# Side-chain requirements of a minibinder for a DJ-1/PfpI domain-containing protein

A binder at this site must cover nonpolar side chains while accommodating the charged and hydroxyl groups that lie among them. The target is a DJ-1/PfpI domain-containing protein from Agaricineae, and the sequence used may represent a single domain of it. The binder is an 80-residue minibinder. All structures and binding effects described here, however reasonable they look, are computed rather than measured.

Target sequence: MSPQELSVGLILLPEHQWLDAAGCTDYLFNHSYAILSQLYASNPSLVAKAPRMKFHYISSDLSPINASSGAPQTPSCTFDGCPFVDIIIVPGADPLAEPPKGFIEFIQTRYADPKFKALLMVCTGSMVVARAGILDGHQVCSNKFVLKMFATSGALDKKVKWVGDRRWIVDGKLWSAAGVTSGIDLAAEFARVHFDPEIVQAAKDISEYKPNPAQPDHFAYLTEGVEL

Starting design: MTQEEKDKILMDLQPQMLGHQVLIRIGQNKIEKAQKAIDSGKISDAERAESKTTIAESKVAIAENEAEFDKVLAKYNAVL

The starting design meets the target through helix 1. Binder P15 rests against target K148, L18 against F145 and M149, V22 against F150 and S153, and L23 against S153, all on a helical part of the target. Further along, the binder reaches a target loop: R25 forms a salt bridge with D94, R25 and I26 lie against L96, and N29 hydrogen-bonds to the L96 backbone. Each variant is made from, and compared with, the best design so far, called the working design.

## L23->V/R25->K

Predicted affinity falls sharply with L23->V/R25->K. In the working design, binder L23 touches target S153, while R25 pairs with D94 and leans on L96. The variant cannot be placed reliably on the target, so its contacts are unknown. Both mutations preserve chemical class but shorten reach, and this variant alone cannot separate their effects.

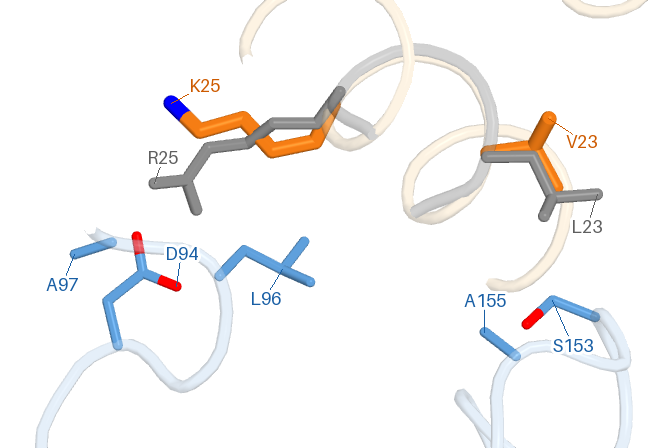
L23->V/R25->K near target D94, L96, A97, S153 and A155, with old side chains in gray, new ones in orange and target residues in blue. Throughout, dashed lines are the polar contacts of just the one model drawn; the description keeps to bonds found in a majority of the models.

## R25->K

On its own, R25->K is predicted to weaken binding. Lysine keeps the positive charge but lacks the flat guanidinium group, which may let arginine engage target D94 while lying against L96. No dependable binding geometry emerges to test that idea. The loss is smaller than in the double mutant, suggesting that L23->V adds a cost there.

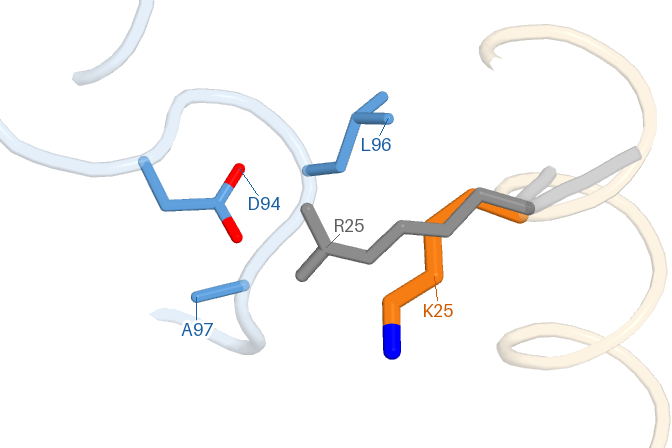
R25->K beside target D94, L96 and A97.

## Q16->R/R25->F

Predicted binding is much weaker for Q16->R/R25->F. Binder Q16 only grazes target T152, whereas R25 holds the salt bridge to D94. Phenylalanine could in principle cover target L96 but cannot pair with a carboxylate, which is a plausible source of the loss. The variant's placement is uncertain, however, and the new arginine at position 16 may contribute.

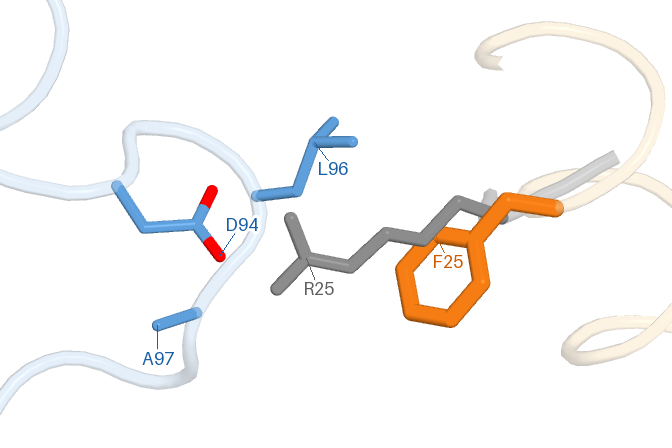
The R25->F mutation with target D94, L96 and A97.

## G19->L/V22->T

G19->L/V22->T is expected to hurt binding severely. Binder G19 sits just within reach of target M149 and S153, and V22 lies against F150 and S153. Leucine may be too bulky where the helices approach, and threonine puts a hydroxyl where a methyl group suits the aromatic neighbor. With no trustworthy model of the complex, either explanation remains possible.

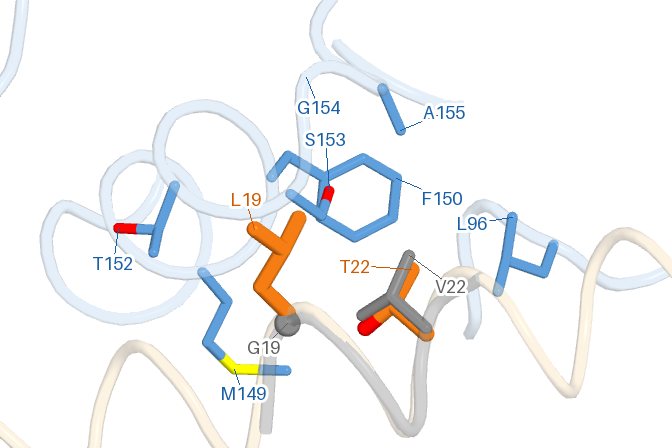
G19->L/V22->T laid onto the earlier design's pose, with target L96, M149, F150, T152, S153, G154 and A155.

## Q16->S/R25->K

The combination Q16->S/R25->K is predicted to diminish binding greatly. It replaces both the glutamine that brushes target T152 and the arginine that engages D94 and L96, and it leaves the binding mode unresolved. Because the drop exceeds that of R25->K alone, serine seems to carry its own penalty in this combination, which the faint original contact does not explain.

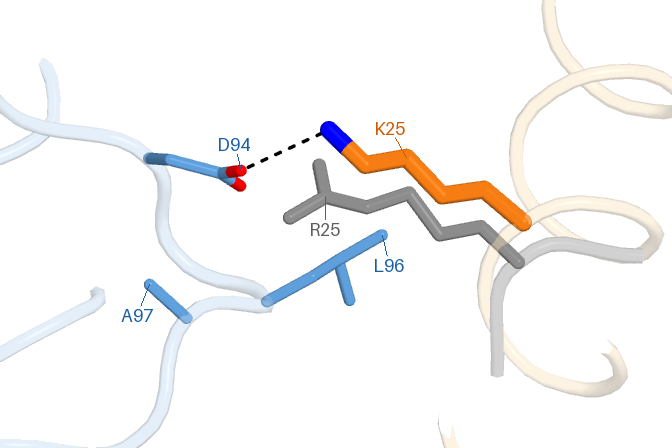
The R25->K mutation of this variant, with target D94, L96 and A97.

## L23->S

With L23->S, predicted affinity falls. Leucine supplies a nonpolar surface against target S153. Serine could in principle hydrogen-bond there, but the variant has no reliable docked arrangement to support this. Serine and valine are both shorter than leucine, so reach may matter at binder position 23.

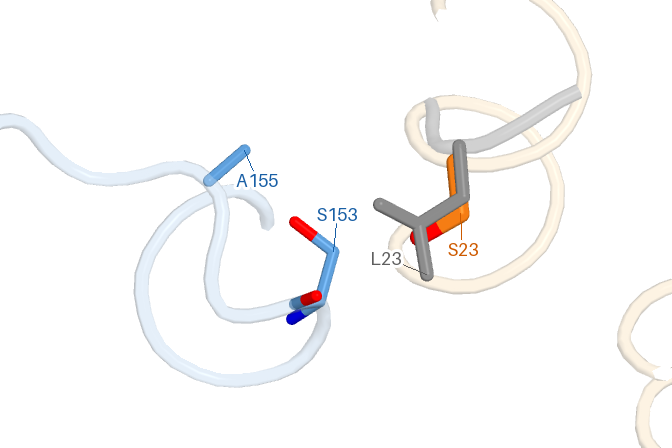
L23->S near target S153 and A155.

## P15->E

P15->E makes predicted binding weaker. The binder's proline rests on target K148, and the glutamate forms a salt bridge with the same lysine. An exposed ion pair often returns little once the costs of shedding water and ordering two flexible side chains are paid, which may apply here. The starting sequence remains the working design.

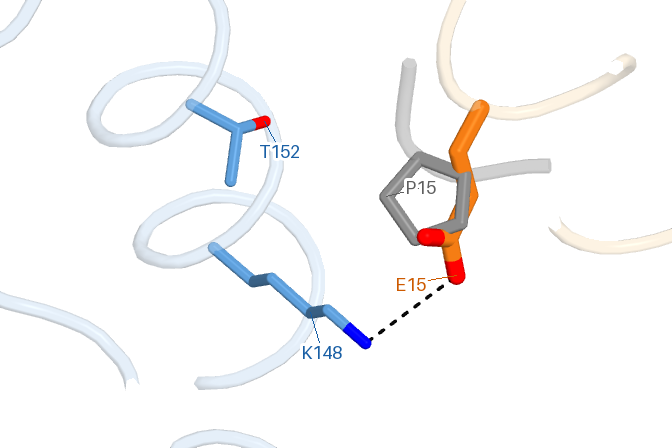
P15->E with target K148 and T152.

## A56->V

A56->V leaves predicted binding essentially unchanged. The position lies in binder helix 2, and neither alanine nor valine makes a lasting contact with the target, so the added bulk presumably has no partner to act on. The mutation is not retained.

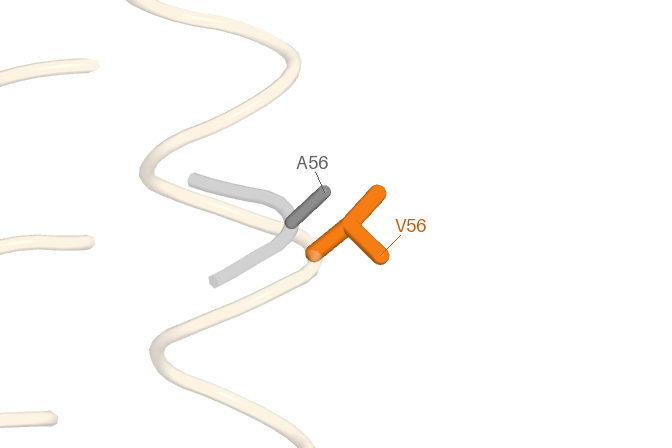
A56->V, with no target residue close enough to be drawn.

## L18->G

Predicted affinity rises with L18->G. Leucine at this helix 1 position lies against target F145 and M149, whereas glycine only skims M149. Lost contact does not by itself explain a gain, particularly as glycine tends to destabilize helices. One possibility is that a large side chain here props the surfaces apart, and removing it lets neighboring residues settle. L18->G enters the working design.

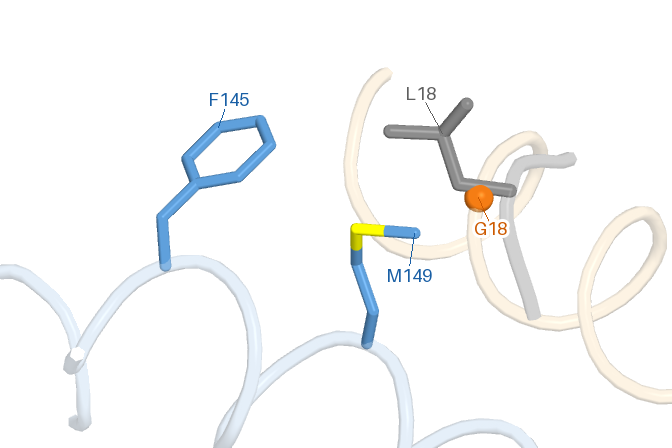
L18->G beside target F145 and M149.

## V22->I

V22->I is predicted to strengthen binding. In the working design, binder V22 now contacts target M149 as well as F150 and S153, and isoleucine keeps the same partners. It retains the branched, nonpolar character of valine and adds one carbon, probably filling the space against these residues more completely. The mutation is carried forward alongside L18->G.

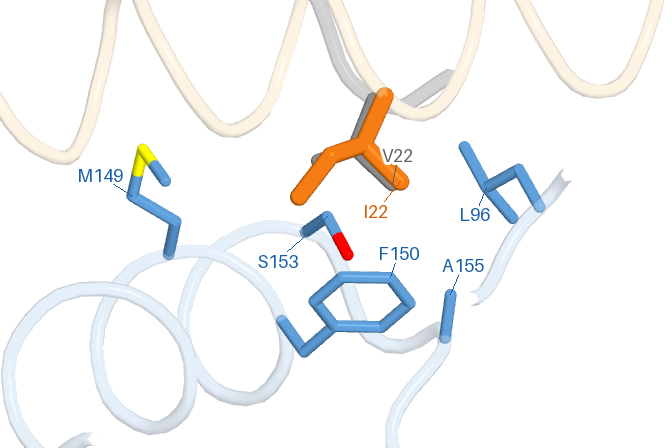
V22->I among target L96, M149, F150, S153 and A155.

## P15->A/G19->A

Together, P15->A/G19->A are predicted to boost binding. Binder A15 keeps the contact with target K148 and also reaches F145. A19 sits against T152 and S153, where glycine only grazes M149 and S153. Elsewhere, binder D12 gains a salt bridge to K148.

Alanine favors helices more than proline or glycine does, so a steadier helix and a closer fit may both contribute. Neither mutation can be credited separately, and both join the working design.

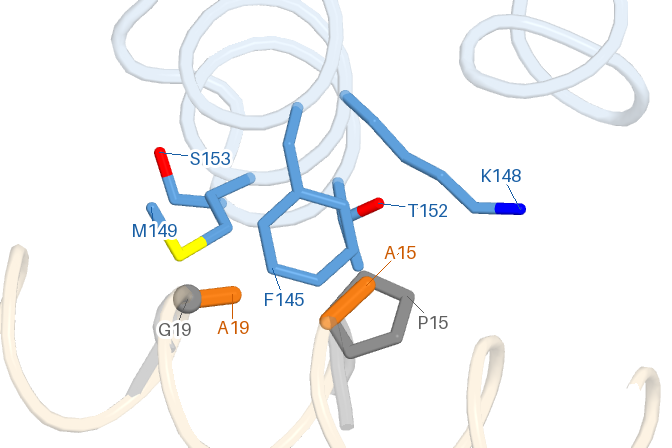
P15->A/G19->A with target F145, K148, M149, T152 and S153.

## A15->I

Predicted affinity holds about level with A15->I. Isoleucine keeps alanine's contacts with target F145 and K148 and extends to M149 and T152, but the salt bridge from binder D12 to K148 disappears. The extra nonpolar contact and the lost ion pair may offset each other, or both may matter little. The working design keeps A15.

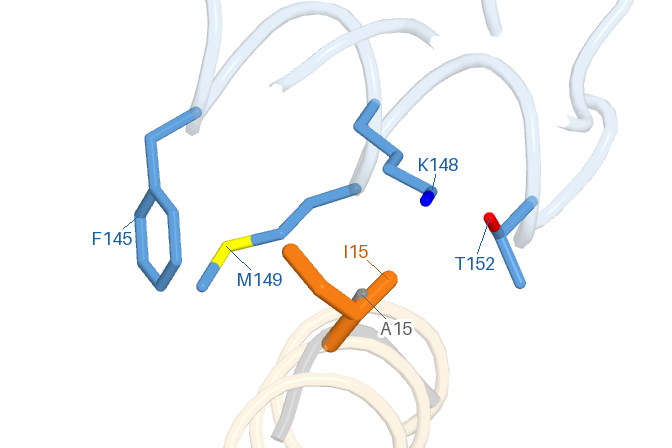
A15->I near target F145, K148, M149 and T152.

## A15->G/R25->E

A15->G/R25->E is predicted to weaken binding substantially. Glycine gives up the contacts with target F145 and K148, only brushing M149 and T152, and binder D12 loses its salt bridge. E25 still lies against target L96 but brings a negative charge close to D94. Repulsion in place of attraction is a likely cause and fits the earlier losses on replacing R25, although the glycine may share responsibility.

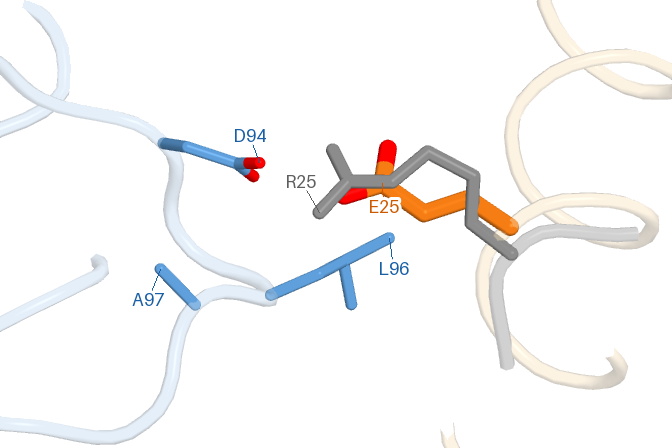
The R25->E mutation with target D94, L96 and A97.

## G18->M

Predicted affinity falls steeply with G18->M. Where glycine scarcely reaches target M149, methionine contacts both F145 and M149, much as the original leucine does. Meanwhile, binder M11 loses its contact with target Y221, and A15 loses F145. Both large side chains tested here fare worse than glycine, supporting the inference that bulk at position 18 disturbs the seating of the helix. G18 stays.

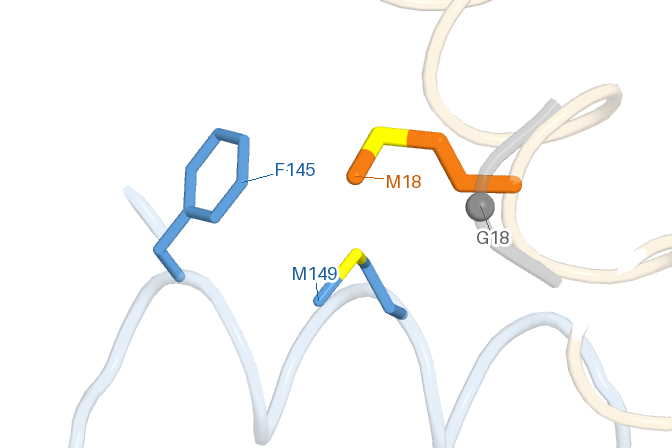
G18->M beside target F145 and M149.

## A49->G

A49->G has no appreciable effect on predicted binding. Neither residue at this helix 2 position touches the target consistently, and any flexibility that glycine adds does not appear to reach the interface. The working design is unchanged.

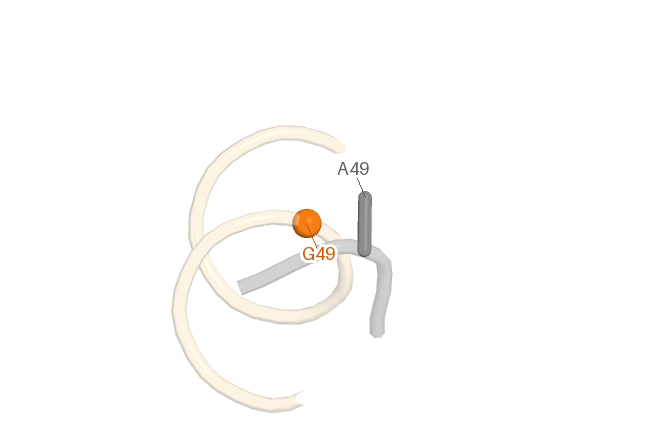
A49->G, with no target residue near enough to show.

## A15->I/A19->N

A15->I/A19->N is expected to hurt binding considerably. I15 contacts target F145 and K148, as alanine does, and N19 keeps the contacts with T152 and S153 while adding a hydrogen bond to T152. However, binder M11 parts from target Y221, and D12 from K148.

A15->I alone is about neutral despite losing the same salt bridge, which points to asparagine, by itself or together with isoleucine. Its larger, polar side chain may shift the helix at a cost that the hydrogen bond cannot repay. Neither mutation is kept.

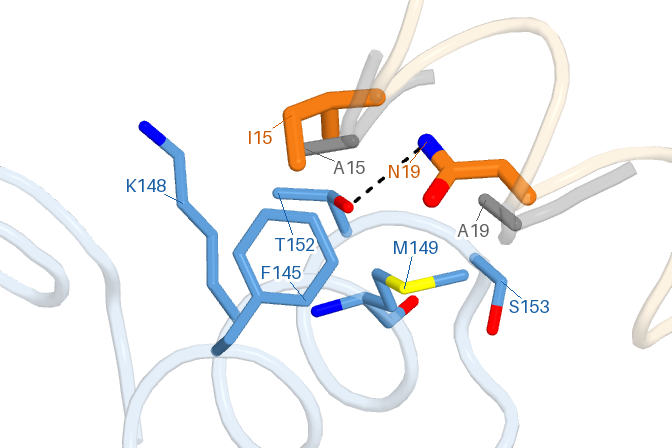
A15->I/A19->N with target F145, K148, M149, T152 and S153.

## Q16->N

Predicted binding is about the same after Q16->N. Both amide side chains make only glancing contact with target T152, so shortening this one by a methylene apparently changes little. The working design retains Q16.

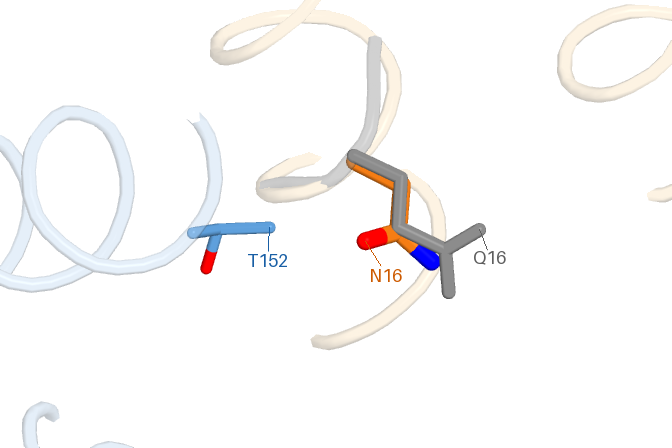
Q16->N near target T152.

## The design carrying P15->A/L18->G/G19->A/V22->I

The best design overall combines P15->A/L18->G/G19->A/V22->I. Its predicted binding is far stronger than that of the starting design, and its interface, formed by helix 1, is modelled with confidence.

Final design: MTQEEKDKILMDLQAQMGAHQILIRIGQNKIEKAQKAIDSGKISDAERAESKTTIAESKVAIAENEAEFDKVLAKYNAVL

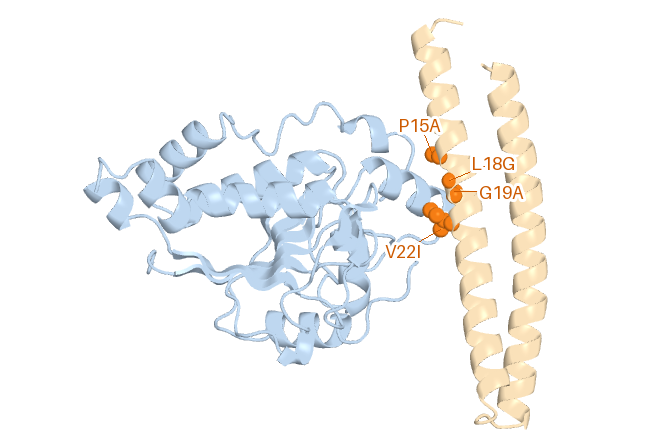
The whole final complex, with the target in pale blue, the binder in pale orange and the side chains that differ from the start as orange spheres.

## What this target wants from a binder

The predictions favor a helix with small side chains facing the target stretch from F145 to S153: alanine at binder position 15, glycine at 18 and alanine at 19. Position 15 also tolerates isoleucine. Beyond this compact patch they favor larger nonpolar residues, with isoleucine at 22 against target M149, F150 and S153, and leucine at 23 against S153.

At the target loop, the preferred residue at binder position 25 is arginine, pairing with D94 and lying on L96. Every variant that replaces it, even with lysine, has weaker predicted binding. Binder I26 and N29 also engage L96, while at the other end M11 meets target Y221, Q14 meets F145 and D12 pairs with K148. These supporting positions are never mutated, so their best side chains are unknown.

The predictions argue against bulk at binder position 18, glutamate at 15 and shorter residues at 23. Large side chains at 19 and a polar one at 22 also look unfavorable, though that evidence comes from paired mutations. The helix 2 mutations bring no predicted gain. Overall, an added salt bridge, hydrogen bond or nonpolar contact is no guarantee of stronger predicted binding here, and the fit of the whole helix appears to count for more.